Changes to a minibinder against Deinococcus deoxycytidine triphosphate deaminase

The target was deoxycytidine triphosphate deaminase from Deinococcus: MSIVTHKNLSGAINKGIDSVLIDPLLDESQIGNISVDLRLGYDFLVSIKTRSSYISLDKHGNYRSTTSYFQNTRRDVGDGFLVYPGQLVLTTSLEYVKLPGNIYAEIITRSSYNRLGIRLSTTLQPGFRGCVPIEIANDSNNPVELIIGSRLIQMKLYSIDEDLDYGSSSRKYYGDTSPNSSRASEDYEIALLASMSKKSKIL

The starting design was a 75-residue minibinder: MSFEELKKAFFEFMKKNGVDEDFLKFLLENSGDDVLRLRINFNYYALEKVEKEGLKKEDFNRYLKAFREFFKKLQ

Here is the predicted structure of the unmutated complex.
Amino acid sequence: MSIVTHKNLSGAINKGIDSVLIDPLLDESQIGNISVDLRLGYDFLVSIKTRSSYISLDKHGNYRSTTSYFQNTRRDVGDGFLVYPGQLVLTTSLEYVKLPGNIYAEIITRSSYNRLGIRLSTTLQPGFRGCVPIEIANDSNNPVELIIGSRLIQMKLYSIDEDLDYGSSSRKYYGDTSPNSSRASEDYEIALLASMSKKSKIL
Amino acid sequence: MSFEELKKAFFEFMKKNGVDEDFLKFLLENSGDDVLRLRINFNYYALEKVEKEGLKKEDFNRYLKAFREFFKKLQ
Repeated sequence: MSIVTHKNLSGAINKGIDSVLIDPLLDESQIGNISVDLRLGYDFLVSIKTRSSYISLDKHGNYRSTTSYFQNTRRDVGDGFLVYPGQLVLTTSLEYVKLPGNIYAEIITRSSYNRLGIRLSTTLQPGFRGCVPIEIANDSNNPVELIIGSRLIQMKLYSIDEDLDYGSSSRKYYGDTSPNSSRASEDYEIALLASMSKKSKIL
Repeated sequence: MSFEELKKAFFEFMKKNGVDEDFLKFLLENSGDDVLRLRINFNYYALEKVEKEGLKKEDFNRYLKAFREFFKKLQ
């Protein structure tokens, strides 16, 4: 696995269905030497406090849907959005991204925003398509104003030796253009594991 | 230019460049209320058409080229 460099980035982006597709690519300077900057999107799920004292993942216990811990909001490009210390914000990139089957991506906060305590990190599997999902946290002591459409996201592309068939399970990544809450509660093993705890109490 | 005027110009430009008229009608009916949504939806629906409706790679590439030409002219 090797990182895609500037010469390869120019040849690998927006050249047809078998290339990396990024749209809108509003400024060509977003394509750097080893990475592509992506912009903050305008759809958000903002974490909120609820009456529940904790988030339960066990659908058979004190479960509430994970959507109940988030408030949906939308902004306009150019608007400010405050992220408070300790707040979790789910959003997407502004850009729609499609990766060919031999390209893997690492998504991180650009250095200038990382120095303000804004954290994001995720990966995109080969064959990914959609607006890039990101989870933003603020690790600083101060509220940070983010501007919708700003280039706060850095995407690094890695070529792999295999080409994952785009007709495989990777097609299940298609279409998400807005953020989604956690689906951890949909892991069927949660109920199984909880039942094992009851069995372990039997001598 | 209003978003409605942009949609009309987009439709005529893409049609002249050999993009399927039924696809363009569907795209514009499902494009929401701004140009950014139209651009996102083009990528979503054109790729879906390759996967589900048998649009050939050559035709997708022609669609993409026309799409990028239209928006480049607006810059």

Nothing was tested at the bench, so every structure and every effect on binding below is a computed prediction.

The first variant made the change N43H in the binder's third helix, where the asparagine had hydrogen-bonded to target D23 and rested against target Y96. Predicted affinity following N43H turned out higher, and this became the current lead. The histidine lay against both D23 and Y96, though without the hydrogen bond, and binder L36 picked up a contact with target L94. The gain probably came from the imidazole ring covering more of this partly polar, partly aromatic patch than a small amide could.

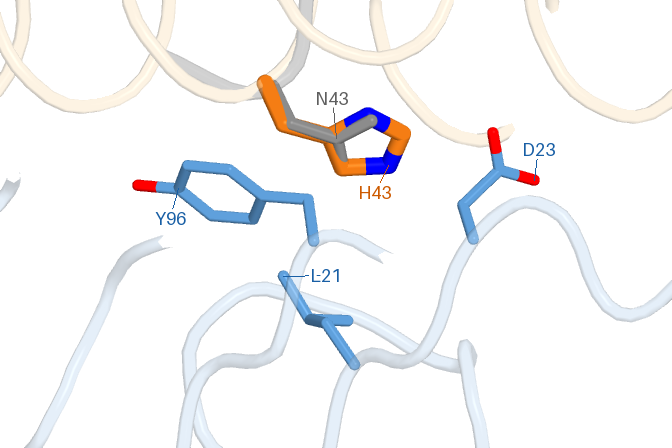
N43H beside target L21, D23 and Y96, with the old side chain in gray, the new one in orange and the target's residues in blue. In every panel, a dashed line is a polar contact in that particular model; the text goes by what most predictions agree on, which may be fewer bonds.

The next variant combined L36I, I40V and F60Y. Binder L36 had touched target Y42 and L94, I40 had touched target C131 and T177, and F60, in the fourth helix, had sat against target I17 and L21. Its modelled binding was stronger than that of the current lead, so all three changes were carried forward. I36 added target P24 to its contacts, V40 met Y96 and T177, and Y60 lay over G16 and I17. Binder H43 now reached L21 and hydrogen-bonded to D23, while binder L47 lost its contact with I17 and a backbone hydrogen bond to R129. The reshaped nonpolar side chains may have let the helix seat better, but this variant alone could not apportion the credit.

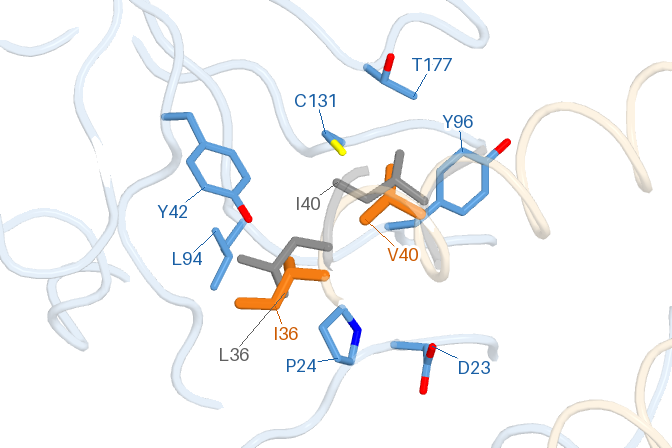
I40V and L36I among target D23, P24, Y42, L94, Y96, C131 and T177.

Then came H43N with E48K. Binder H43 had been touching target L21, D23 and Y96, and binder E48 had formed a salt bridge with target R129. Were this pair adopted, the target would be expected to be held more weakly, so the current lead stayed. N43 kept the D23 hydrogen bond and the Y96 contact but fell short of L21. K48 found no lasting partner, and binder L47 came away from R129. A smaller side chain at 43 and a positive charge near an arginine were both plausible costs.

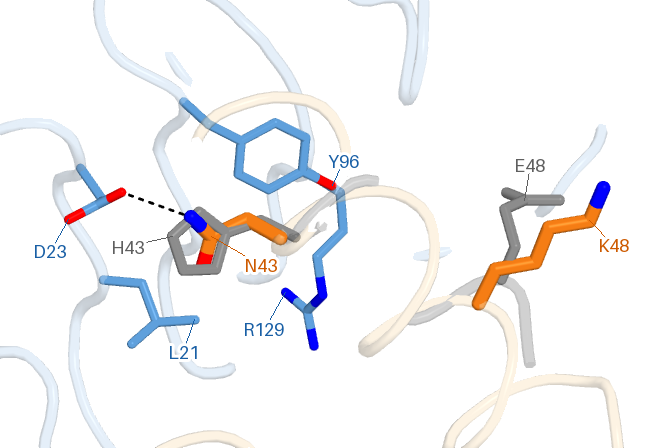
H43N and E48K with target L21, D23, Y96 and R129.

Y60F took the hydroxyl off the binder ring that lay over target G16 and I17. The prediction for Y60F: no real change in binding, and the tyrosine was kept. The phenylalanine went back to touching I17 and L21, while binder H43 lost its L21 contact and its hydrogen bond to D23. Either aromatic ring apparently served here, which suggested that the earlier triple change owed its gain more to positions 36 and 40, singly or together.

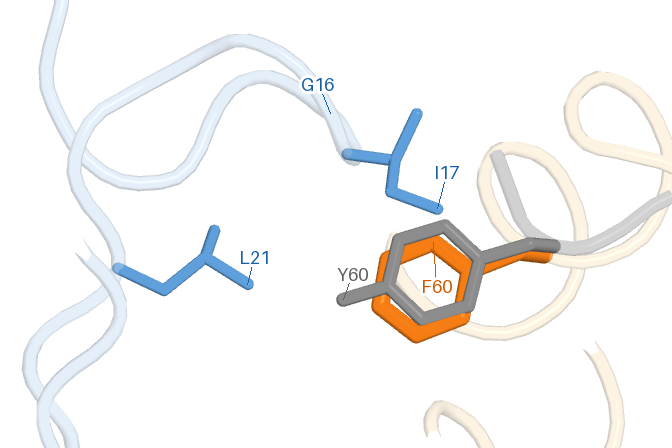
Y60F next to target G16, I17 and L21.

R37M, R39K and L64M were made together. Binder R37 had leaned on target Y42 and R74 and paired with target D43. Binder R39 had a salt bridge to target D23 and a contact with P24, and binder L64 covered target G16. Computed affinity following these changes came out far lower, and they were dropped. The binder could no longer be placed on the target with any certainty, so there were no new contacts to interpret. Methionine cannot form a salt bridge, and lysine offers fewer hydrogen-bond donors than arginine, but any of the three changes could have been responsible.

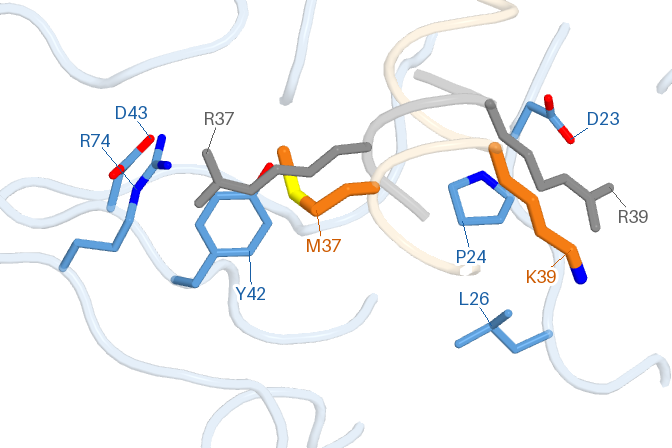
R37M and R39K with target D23, P24, L26, Y42, D43 and R74.

H43N was then made alone, again replacing the histidine that spanned target L21, D23 and Y96. This variant's predicted binding was weaker than that of the current lead, which was retained. The asparagine still hydrogen-bonded to D23 and touched Y96, but the L21 contact was gone. Since both residues could make the hydrogen bond, histidine's advantage likely lay in its broader contact. This also meant that the earlier loss with H43N and E48K could not be pinned on the lysine.

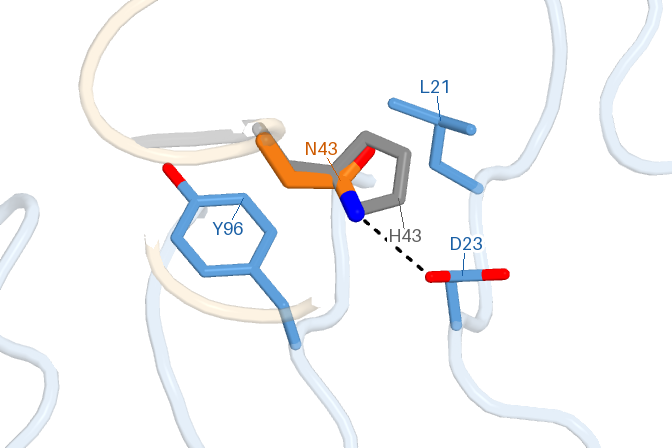
H43N beside target L21, D23 and Y96.

F67H changed a residue in the binder's fourth helix that only grazed target D23. With F67H in place, the target would be held about equally tightly by the prediction, and the change was not taken up. The histidine also just brushed D23. A polar ring might in principle pair with an aspartate, but this position seemed too peripheral for that to matter.

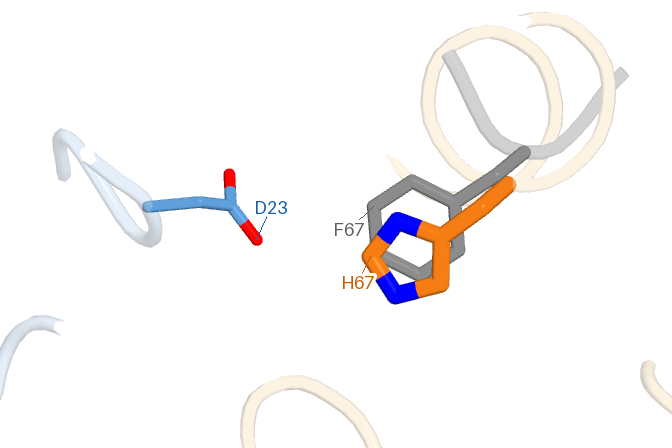
F67H near target D23.

R68K altered the binder arginine that touched target N14, hydrogen-bonded to its backbone and sat near the like charge of target K15. The computed result for R68K: essentially the same binding, so the arginine stayed. Lysine reproduced all three features, including the closeness to K15. A long side chain ending in a hydrogen-bond donor appeared to be enough to do what the arginine did.

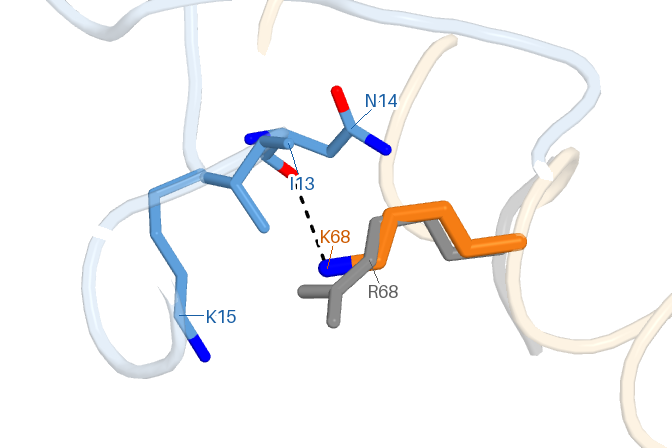
R68K alongside target I13, N14 and K15.

H43E put an acid in place of the binder histidine that hydrogen-bonded to target D23 and touched L21 and Y96. Predicted affinity after H43E turned out much lower, and the current lead stood. The glutamate still contacted D23 and Y96, but it brought a negative charge up against the aspartate, and binder R39 lost its salt bridge to that same residue. Repulsion was the likely cause, with one change spoiling two interactions at D23.

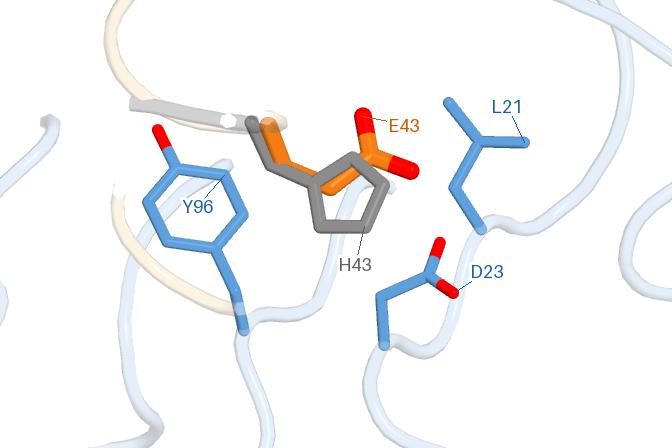
H43E beside target L21, D23 and Y96.

The following variant paired D33N with Y60K. Binder D33, in a loop, had formed a salt bridge with target R74, and Y60 had covered target G16 and I17. Modelled binding for this pair was far weaker than that of the current lead, and neither change was kept. N33 made no persistent contact, and K60 touched only I17. Removing an ion pair and putting a charged, flexible chain on a nonpolar patch could each have hurt, and their shares could not be separated.

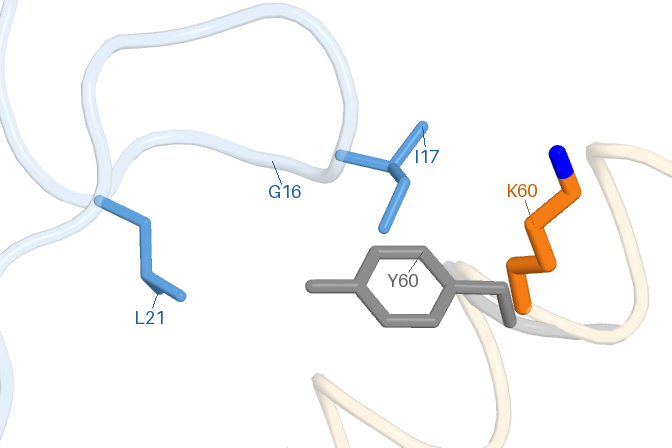
Y60K next to target G16, I17 and L21.

E51Q neutralized the binder glutamate that formed a salt bridge with target R129 and a hydrogen bond with S168. If E51Q were adopted, the expected hold on the target would be weaker, so the glutamate remained. The glutamine managed a hydrogen bond to R129 but lost both the ion pair and the S168 bond. Because the two side chains are nearly the same size, the negative charge was probably what mattered.

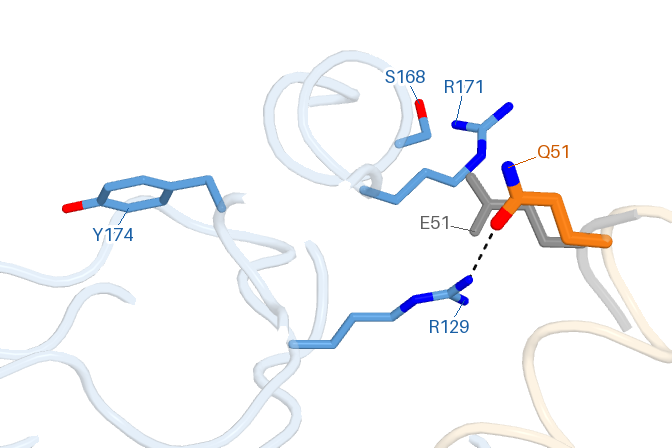
E51Q with target R129, S168, R171 and Y174.

D34M, R37Y and V40S came as a set. Binder D34 had hydrogen-bonded to target Y42, R37 had touched target Y42 and R74 while pairing with D43, and V40 had rested on target Y96 and T177. The prediction for the set: about the same binding, leaving the current lead in place. M34 only skimmed target D76, and S40 made glancing contacts with L94, Y96, C131 and T177. Y37 stayed against Y42 and R74 and hydrogen-bonded to the latter. Relief of the repulsion between the two arginines may have offset losses elsewhere. At least in this combination, the salt bridge to target D43 was dispensable.

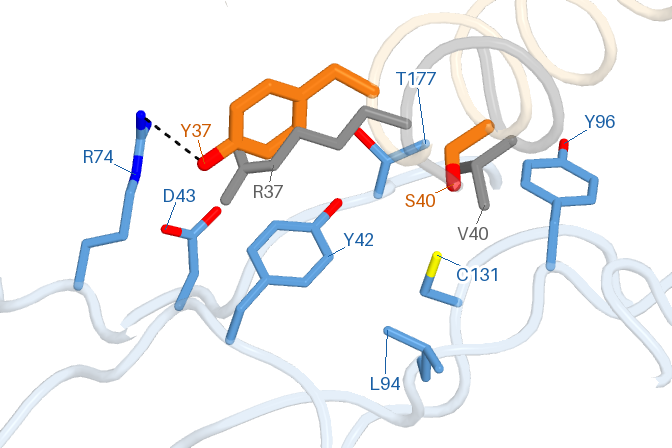
R37Y and V40S among target Y42, D43, R74, L94, Y96, C131 and T177.

Y60R replaced the binder tyrosine over target G16 and I17 with arginine. Computed affinity following Y60R was lower, and the change was discarded. R60 touched only I17, and two binder neighbors lost their hold as well: N61 no longer hydrogen-bonded to the I17 backbone, and L64 left G16. Taken with the phenylalanine and lysine variants, this suggested that the target's loop suited an aromatic ring better than a long, positively charged chain.

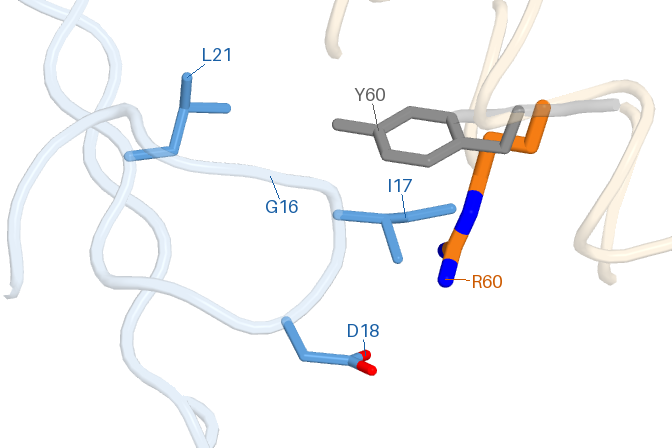
Y60R next to target G16, I17, D18 and L21.

Y44K and E48D were made one helical turn apart. Binder Y44 had lain against target G175 and T177, and E48 had paired with target R129. This variant was predicted to bind more strongly than the current lead and took its place. K44 touched only T177, the shorter D48 kept the R129 salt bridge, and binder E51 gained a hydrogen bond to target Y174. Meanwhile, the salt bridges from binder D33 to target R74 and from binder R37 to target D43 disappeared. Removing the bulky ring may have let the helix settle nearer Y174, but the contacts did not clearly explain the gain, and neither change was tested alone.

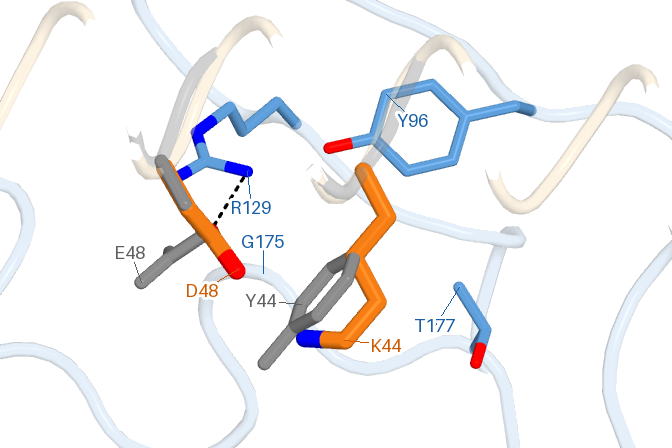
Y44K and E48D with target Y96, R129, G175 and T177.

Another variant combined D34E, H43Y and K44G. Binder D34 had hydrogen-bonded to target Y42, H43 had bridged target L21, D23 and Y96, and K44 had touched target T177. Had these been adopted, the modelled grip on the target would have been much weaker, so they were left out. E34 ended up near the like charge of target D76, and G44 scarcely reached Y96 and R129. Y43 kept all of the histidine's contacts, though its extra bulk may still have mattered. Charge repulsion and a helix-destabilizing glycine were plausible causes, but no single change could be blamed.

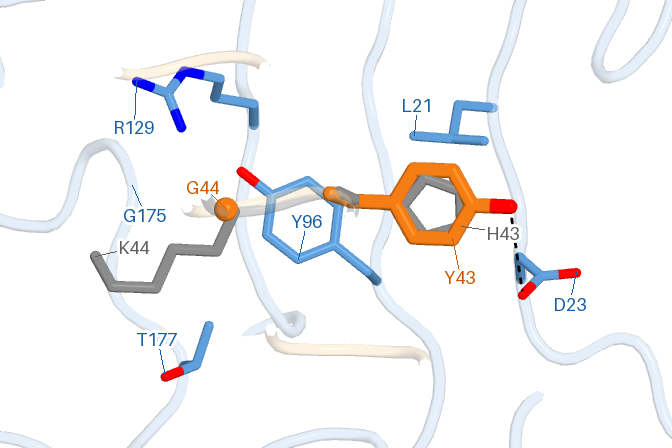
H43Y and K44G with target L21, D23, Y96, R129, G175 and T177.

The best design overall was the one that came out of the Y44K and E48D variant. It carried L36I, I40V, N43H, Y44K, E48D and F60Y, had a confidently modelled interface, and was predicted to bind far better than the start.

Its sequence was: MSFEELKKAFFEFMKKNGVDEDFLKFLLENSGDDVIRLRVNFHKYALDKVEKEGLKKEDYNRYLKAFREFFKKLQ

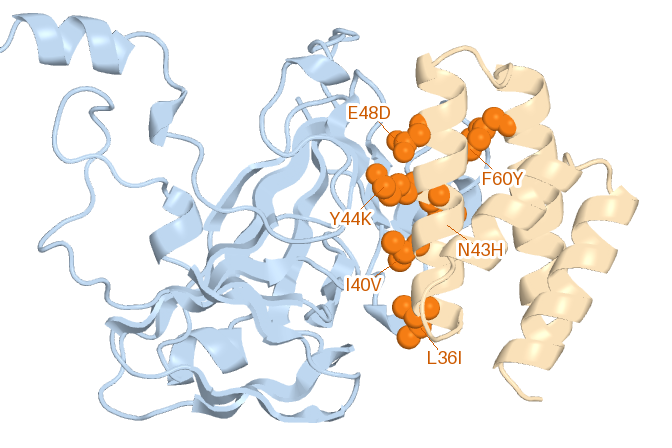
The whole final complex, with the target in pale blue, the binder in pale orange and the side chains that differ from the start as orange spheres.

For this target, the predictions favored an interface carried by the binder's third helix and supported by its fourth. The clearest preference was for histidine at binder 43, spanning target L21, D23 and Y96, with R39 pairing with D23 beside it. Target R129 called for negative charge, most clearly glutamate at binder 51, with aspartate at 48 as a second partner. Between these polar sites, the best design used branched nonpolar residues: I36 against target P24, Y42 and L94, V40 against Y96, C131 and T177, and L47 against Y96, K98 and R129. Lysine at 44 was favored together with aspartate at 48. Along the target's N14 to I17 loop, the predictions favored tyrosine or phenylalanine at binder 60, backed by N61 and L64, while 67 and 68 tolerated the similar residues tried.

The predictions argued against an acid or asparagine at binder 43, neutralizing 51, and a positive charge at 60. On weaker evidence, since these came only in combinations, they also suggested caution with glycine at 44, glutamate at 34, lysine at 48, and replacing both arginines at 37 and 39.